Side chains at the interface of a minibinder and an XRE family regulator

A leucine near the start of the target's chain lies where two helices of the binder meet, with side chains from both gathered around it. The target is an XRE family transcriptional regulator, and the binder is a helical minibinder of 90 residues. All structures and outcomes here are a model's predictions, plausible but untested by experiment.

The target sequence: MISNLIKNDIERNPRMKRTYQDQDEALEFAMAVVKLRDELGWSQRKLADALGKPQSTIARIENGDSKPNLDTMEAIARVTNKQLKIAYI

The starting design: SRIALEKIAREKAKRLRKAMKKIRGQPKIVARLEGIIERTLKNPSFPLVMALKALTRQINEGPSPEELEEVVSNAEELVEEEEAIAAANQ

The predicted pose of the binder on its target:
């Protein structure tokens, strides 16, 4: 269900539809990564170090500021001994 | 997943409060936004976290007083809706 807050913003500027879709997807990834890191008891720095990436990259993903690409999500799964499961629904 | 939503909501609330500095001259609006934040952090949900980010973006765009009132009112409606959903699911 899309809120009137977002719906009205899209009505004023139709380009925002893609922006909100991207934000929705980024939030989904953020929740998955935060949950995984919390289950492991890892800091953002520890996860970033395991991936060979800057901590700021992990922070942006976990704040929902950017969508990780598939390679990054696969690397996260590898270093955390998890399996990445993807589906079209 | 509630734990993840809580963490992300706190970060989005921090950013919203930073944006609210731009509208200090409208203390009633600021108080309403603080209420939205407090209610969201008490019972975060996916739509409410999205709303915090949308509020921040729209406030940063420098809305007119009429636009700001509409934005805040719509966010308050969403908070009420999400609270009703949470109450119904207890």
């Amino acid at each position: 269900m899309i809120s009137n807050l977002i719906k009205n913003d899209i009505e004023r500027n139709p380009r925002m539809k893609r922006t909100y879709q991207d934000q929705d997807e980024a939030l989904e990834f953020a929740m998955a990564v935060v949950k995984l890191r919390d289950e492991l008891g890892w800091s953002q720095r520890k996860l970033a170090d395991a991936l060979g990436k800057p901590q700021s990259t992990i922070a942006r993903i976990e704040n929902g500021d950017s969508k990780p690409n598939l390679d990054t999500m696969e690397a996260i799964a590898r270093v955390t001994n998890k399996q990445l499961k993807i589906a079209y629904i | 997943s509630r734990i993840a939503l809580e963490k992300i909501a706190r970060e989005k609330a921090k950013r919203l409060r930073k944006a609210m500095k731009k509208i200090r001259g409208q203390p009633k609006i600021v108080a309403r936004l603080e209420g939205i934040i407090e209610r969201t952090l008490k019972n975060p949900s996916f739509p409410l976290v999205m709303a915090l980010k949308a509020l921040t973006r729209q406030i940063n765009e420098g809305p007119s007083p009429e636009e700001l009132e509409e934005v805040v009112s719509n966010a308050e409606e969403l908070v009420e809706e999400e609270e009703a959903i949470a109450a119904a699911n207890q």

That leucine is target Leu5, held between binder helices 3 and 4. Helix 3 also runs past target Tyr20, Gln23 and Leu27, while helix 1 covers Met31 and reaches the polar stretch from Asn63 to Asp65. We compare each step with the baseline, the best design so far.

We begin with methionine in place of binder Ser1, which only grazes target Met31 and Lys35. Predicted binding is weaker. The methionine merely brushes Lys35, and binder Lys7 loses its contact with target Val34 and its salt bridge to Asp38. The longer side chain may disturb the start of helix 1 while adding little.

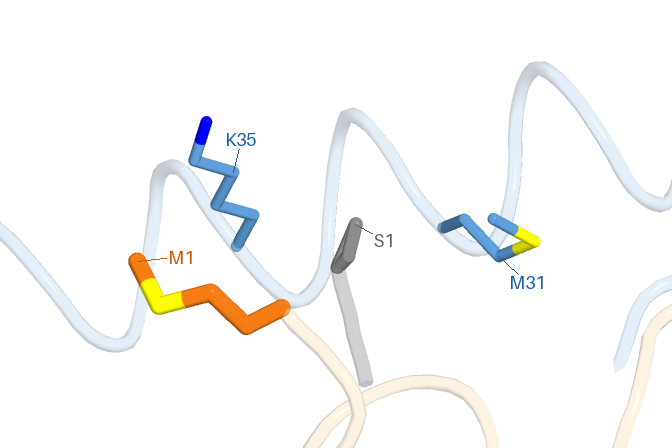
Methionine (orange) in place of binder Ser1 (gray), with target Met31 and Lys35 in blue. These views use one predicted model apiece and draw its polar contacts as dashes; the text follows the consensus of the predictions, so the two can differ.

Next comes tyrosine in place of binder Leu55, which rests against target Leu5. The calculation strongly disfavors it. Tyrosine finds no lasting contact, the binder shifts, and binder Ala54 leaves Leu5 as Pro47 moves onto it. A space that suits leucine probably cannot accept a long, rigid aromatic side chain.

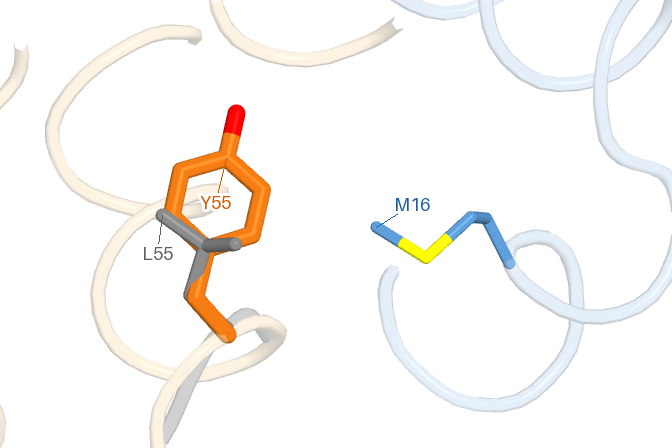
Tyrosine in place of binder Leu55, the old binder overlaid on the new pose, with target Met16.

Now take a pair: phenylalanine in place of binder Lys12 and aspartate in place of Arg57. The lysine hydrogen-bonds to the backbone of target Asn63 and pairs with Asp65, while the arginine lies against target Met16. This variant comes out far behind in the prediction. The model cannot place it reliably, so we have no new contacts to read. Losing positive charge near an acidic surface is a plausible cause, though neither substitution is isolated.

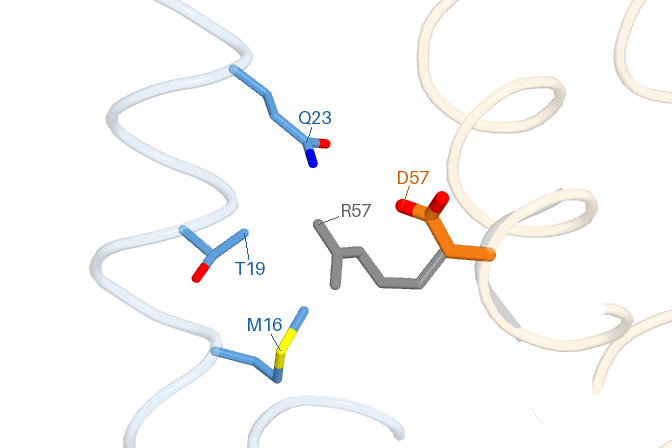
Aspartate in place of binder Arg57, overlaid on the earlier pose, with target Met16, Thr19 and Gln23.

Consider phenylalanine in place of binder Lys53. The lysine touches target Gln23, hydrogen-bonds to the backbone of Gly64 and forms a salt bridge with Asp65. The substitution is predicted to boost binding, and it enters the baseline. The ring settles against target Thr19, Tyr20 and Gln23, and binder Gln58 gains hydrogen bonds to Tyr20 and the backbone of target Leu5. Burying nonpolar surface here appears to be worth more than the lysine's polar links.

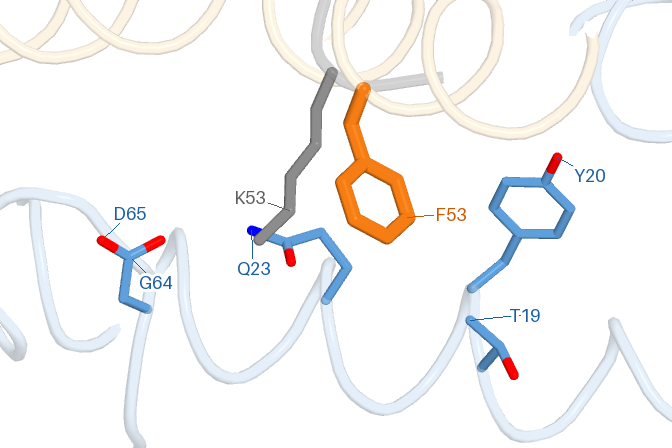
Phenylalanine in place of binder Lys53, with target Thr19, Tyr20, Gln23, Gly64 and Asp65.

The next step puts tryptophan in place of the binder's own Leu5, which touches target Met31, and tyrosine in place of Gln58, which lies against target Asp9 and hydrogen-bonds to Arg12, Tyr20 and the Leu5 backbone. Predicted binding is much weaker. Tryptophan still meets Met31, but binder Phe46 loses it. Tyrosine bonds to the backbone of target Leu5 and Asp9, giving up Arg12 and Tyr20. Either large ring could be crowding its neighbors.

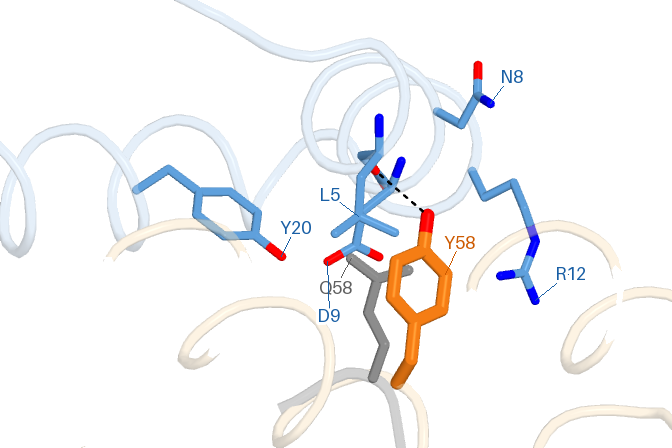
Tyrosine in place of binder Gln58, with target Leu5, Asp9, Arg12 and Tyr20.

On helix 4, we have isoleucine in place of binder Val71, another neighbor of target Leu5. The prediction hardly moves, and valine stays. Isoleucine makes the same contact, so its extra carbon seems to fit without adding anything useful.

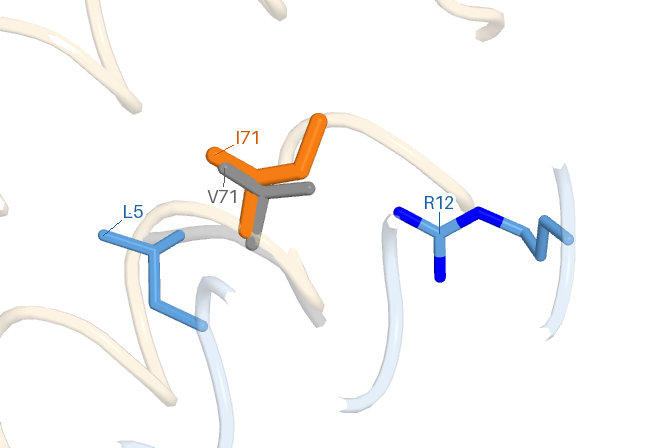
Isoleucine in place of binder Val71, with target Leu5 and Arg12.

What about leucine in place of binder Phe46, whose ring spans target Asp24, Leu27, Glu28 and Met31? Predicted binding is about the same, and the baseline holds. Leucine keeps only Leu27 and Met31, which suggests that a smaller hydrophobic contact is enough here.

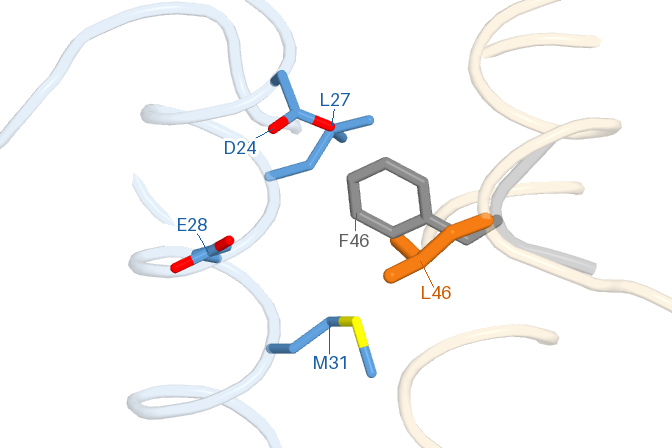
Leucine in place of binder Phe46, with target Asp24, Leu27, Glu28 and Met31.

Now we combine lysine in place of binder Leu5, beside target Met31, with isoleucine in place of Phe53, which covers target Thr19, Tyr20 and Gln23. The pair comes out level in the prediction and is not kept. Lysine still leans on Met31, presumably through its carbon chain, and isoleucine meets Gln23 and Leu27. Position 53 may therefore need nonpolar bulk more than a ring as such.

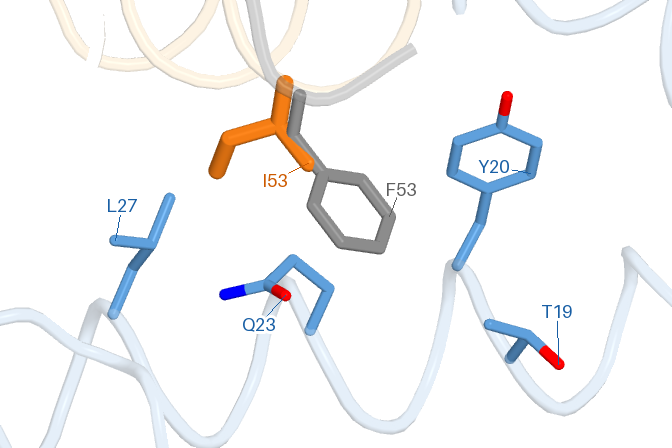
Isoleucine in place of binder Phe53, with target Thr19, Tyr20, Gln23 and Leu27.

Next are tyrosine in place of binder Phe46, on the patch around target Leu27, and phenylalanine in place of Leu55, on target Leu5. Together they are predicted to impair binding. Tyrosine adds hydrogen bonds to target Asp24, but phenylalanine has no stable contact, and binder Gln58 loses its backbone hydrogen bond. Position 55 is the likelier culprit, since tyrosine there also lost touch with the target.

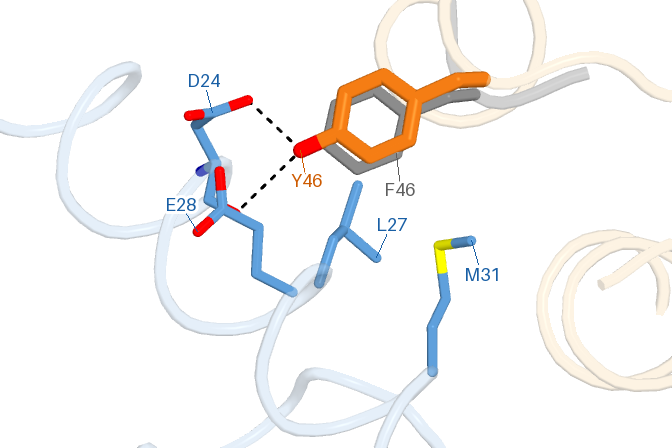
Tyrosine in place of binder Phe46, with target Asp24, Leu27, Glu28 and Met31.

Back on helix 1, take leucine in place of binder Ile8, which sits against target Leu27 and Ala30. The calculation favors it, and it joins the baseline. Leucine keeps both contacts and also reaches target Asn63. These side chains are isomers, so the gain probably comes from shape, with leucine branching farther from the backbone.

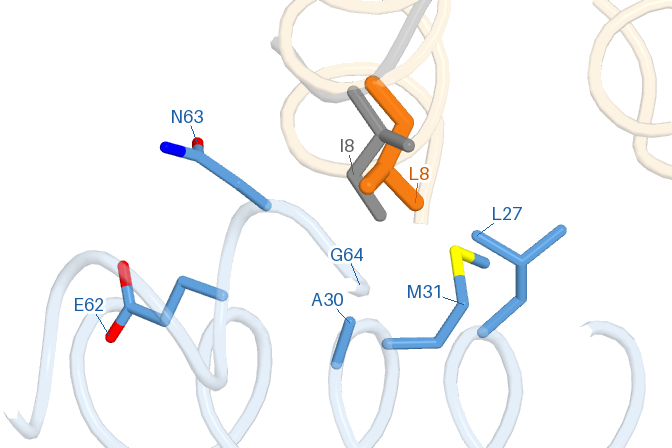
Leucine in place of binder Ile8, with target Leu27, Ala30, Met31 and Asn63.

At the same position we then have valine in place of binder Leu8, which touches target Leu27, Ala30 and Asn63. This is predicted to diminish binding, so leucine remains. Valine only skims Leu27, Ala30, Met31 and Glu62. Leucine ahead of isoleucine, and valine short of the surface, fit a position that rewards reach.

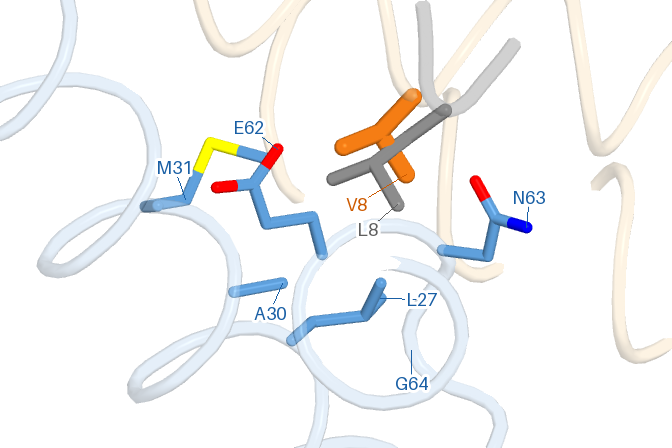
Valine in place of binder Leu8, with target Leu27, Ala30, Glu62 and Asn63.

The next step has asparagine in place of binder Phe46, now on target Asp24, Leu27 and Glu28, and phenylalanine in place of Ala51, which scarcely reaches target Leu5. Predicted binding is far weaker. Asparagine touches only target Met31, the new ring meets Ser3, and binder Gln58 and Asn74 lose their links to Tyr20 and Asn4. Polarity at 46, crowding at 51, or both could be responsible.

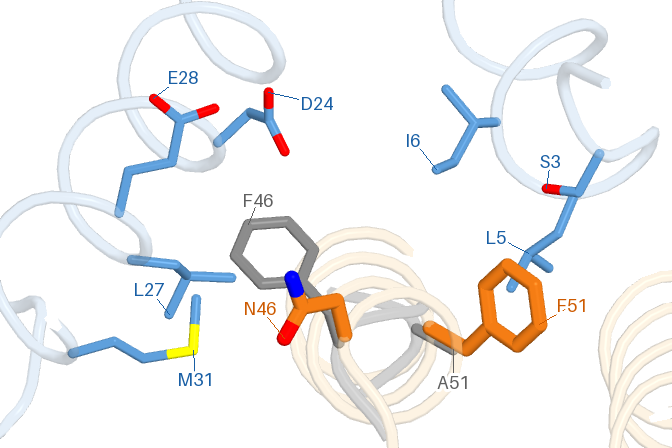
Asparagine in place of binder Phe46 and phenylalanine in place of Ala51, with target Ser3, Leu5, Leu27 and Met31.

Isoleucine in place of binder Val71, against target Leu5, now returns on the updated baseline. Predicted binding is again essentially unchanged, and valine stays. The contact is as before, so the change on helix 1 apparently has little bearing on this spot.

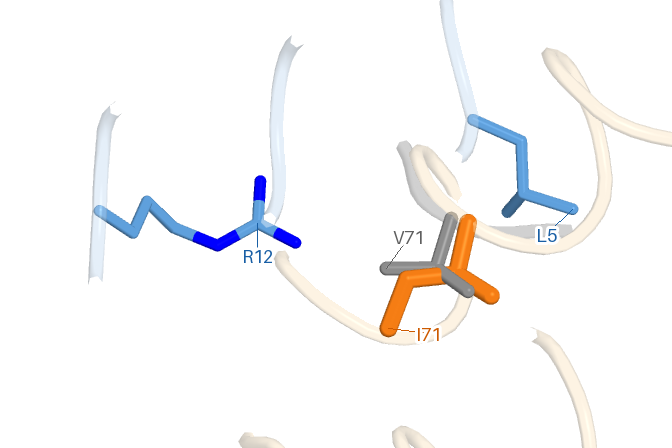
Isoleucine in place of binder Val71, shown beside target Leu5 and Arg12.

One turn along helix 4 comes phenylalanine in place of binder Asn74, which touches target Asn4 and Leu5. The calculation has no clear preference, and the baseline stands. The ring adds target Asn8 to those contacts, while binder Gln58 loses its hydrogen bonds to Arg12 and Tyr20. Gain and loss may cancel, or both may be small.

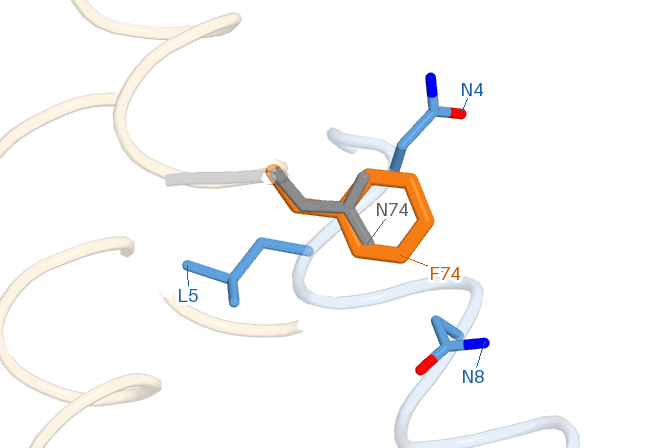
Phenylalanine in place of binder Asn74, with target Asn4, Leu5 and Asn8.

Now take valine in place of both binder Leu5, on target Met31, and Phe46, on target Asp24, Leu27 and Glu28. The prediction is roughly a tie, and neither is carried forward. Val5 just brushes Met31, while Val46 rests against it. Both positions seem tolerant of a smaller nonpolar side chain.

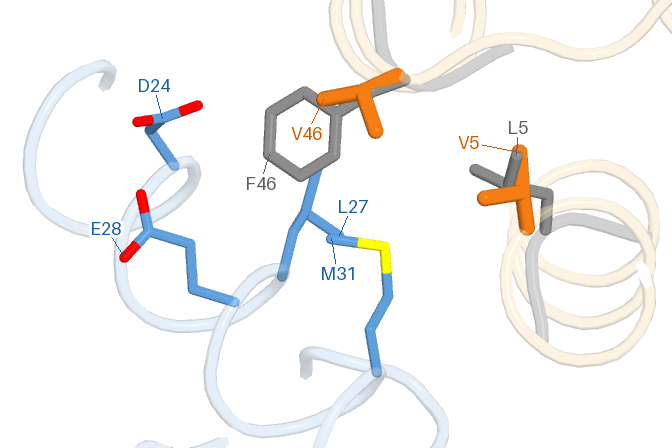
Valine in place of binder Leu5 and Phe46, with target Asp24, Leu27, Glu28 and Met31.

Here methionine in place of binder Ser1, which grazes target Met31, comes with phenylalanine in place of Ala54, which nestles against target Leu5, Ile6 and Tyr20. The pair is predicted to diminish binding sharply. Methionine now lies on Met31 and the ring adds target Asp9, but binder Met50 loses Ile6, Leu55 loses target Leu5, and Lys12 loses its bond to Asn63. The ring may wedge the surfaces apart, although methionine alone was already disfavored.

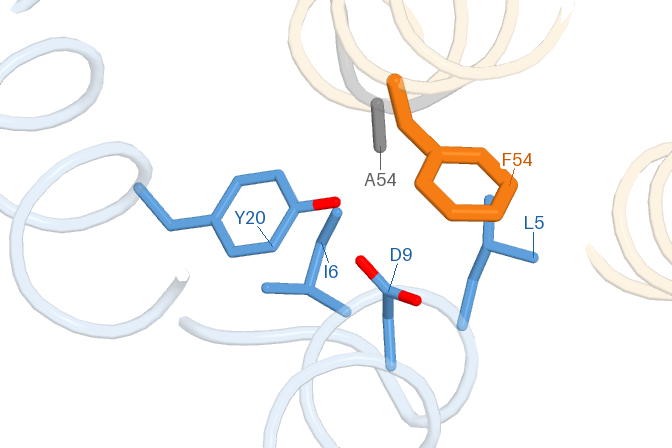
Phenylalanine in place of binder Ala54, with target Leu5, Ile6, Asp9 and Tyr20.

Consider valine in place of binder Glu61, whose negative charge sits near that of target Asp9. Predicted binding stays about where it was, and so does the baseline. Valine makes no lasting contact, binder Arg57 gains a salt bridge to Asp9, and Gln58 loses its bond to target Arg12. The repulsion may be mild, or its relief may be offset by that loss.

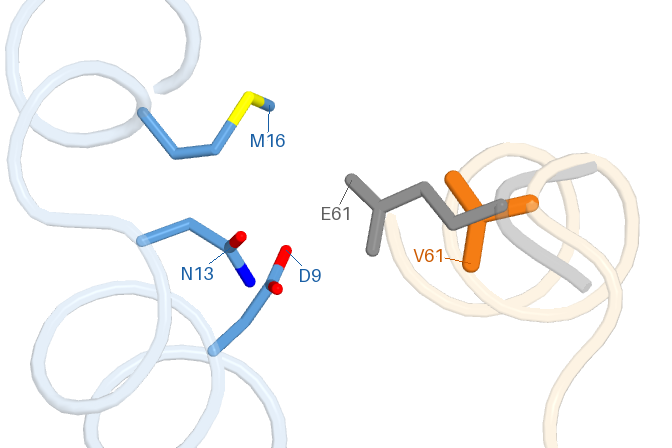
Valine in place of binder Glu61, with target Asp9, Asn13 and Met16.

We turn to histidine in place of binder Lys7 and valine in place of Glu11. The lysine pairs with target Glu62 but lies near the positive Arg37, and the glutamate touches target Asn63 near the negative Asp65. This variant comes out ahead in the prediction and becomes the baseline. Histidine hydrogen-bonds to Asn63 and the Glu62 backbone, and valine keeps the Asn63 contact. Binder Ile3 also gains target Asp38, and Lys12 bonds to Gln23. Easing repulsion while adding hydrogen bonds is a likely explanation, but we cannot divide the credit.

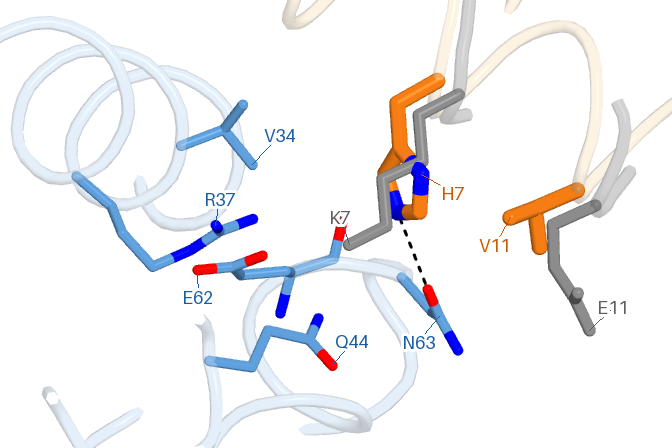
Histidine in place of binder Lys7 and valine in place of Glu11, with target Arg37, Glu62 and Asn63.

That design, carrying His7, Leu8, Val11 and Phe53, is the best of the series. Its interface is modelled with confidence, and its predicted binding is far stronger than that of the starting design.

Its sequence: SRIALEHLARVKAKRLRKAMKKIRGQPKIVARLEGIIERTLKNPSFPLVMALFALTRQINEGPSPEELEEVVSNAEELVEEEEAIAAANQ

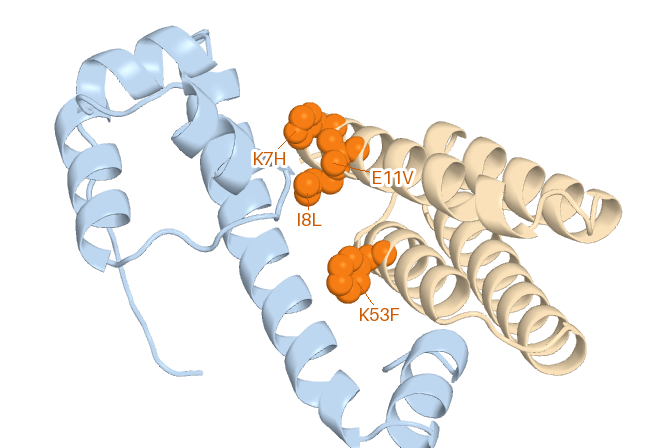
The whole final complex, with the target pale blue, the binder pale orange and the side chains that differ from the start as orange spheres.

So what does this target want? The predictions favor nonpolar side chains of well-matched shape: leucine at binder position 8, reaching across target Leu27, Ala30 and Asn63, and phenylalanine at 53, against Thr19, Tyr20 and Gln23, though isoleucine may also serve. Around target Leu5 they favor leucine at 55, valine or isoleucine at 71, and probably alanine at 51 and 54 with glutamine at 58. Beside target Asn63 they favor histidine at 7 together with valine at 11, in a design that keeps Lys12 and Arg57.

The calculation is more forgiving at binder positions 5, 61 and 74, and at 46 among the nonpolar side chains tried. It advises against an aromatic ring at 55, a short side chain at 8 and methionine at 1. On the less direct evidence of paired substitutions, it also advises against large rings at 51, 54 or 58, and against removing the positive charges at 12 and 57 together.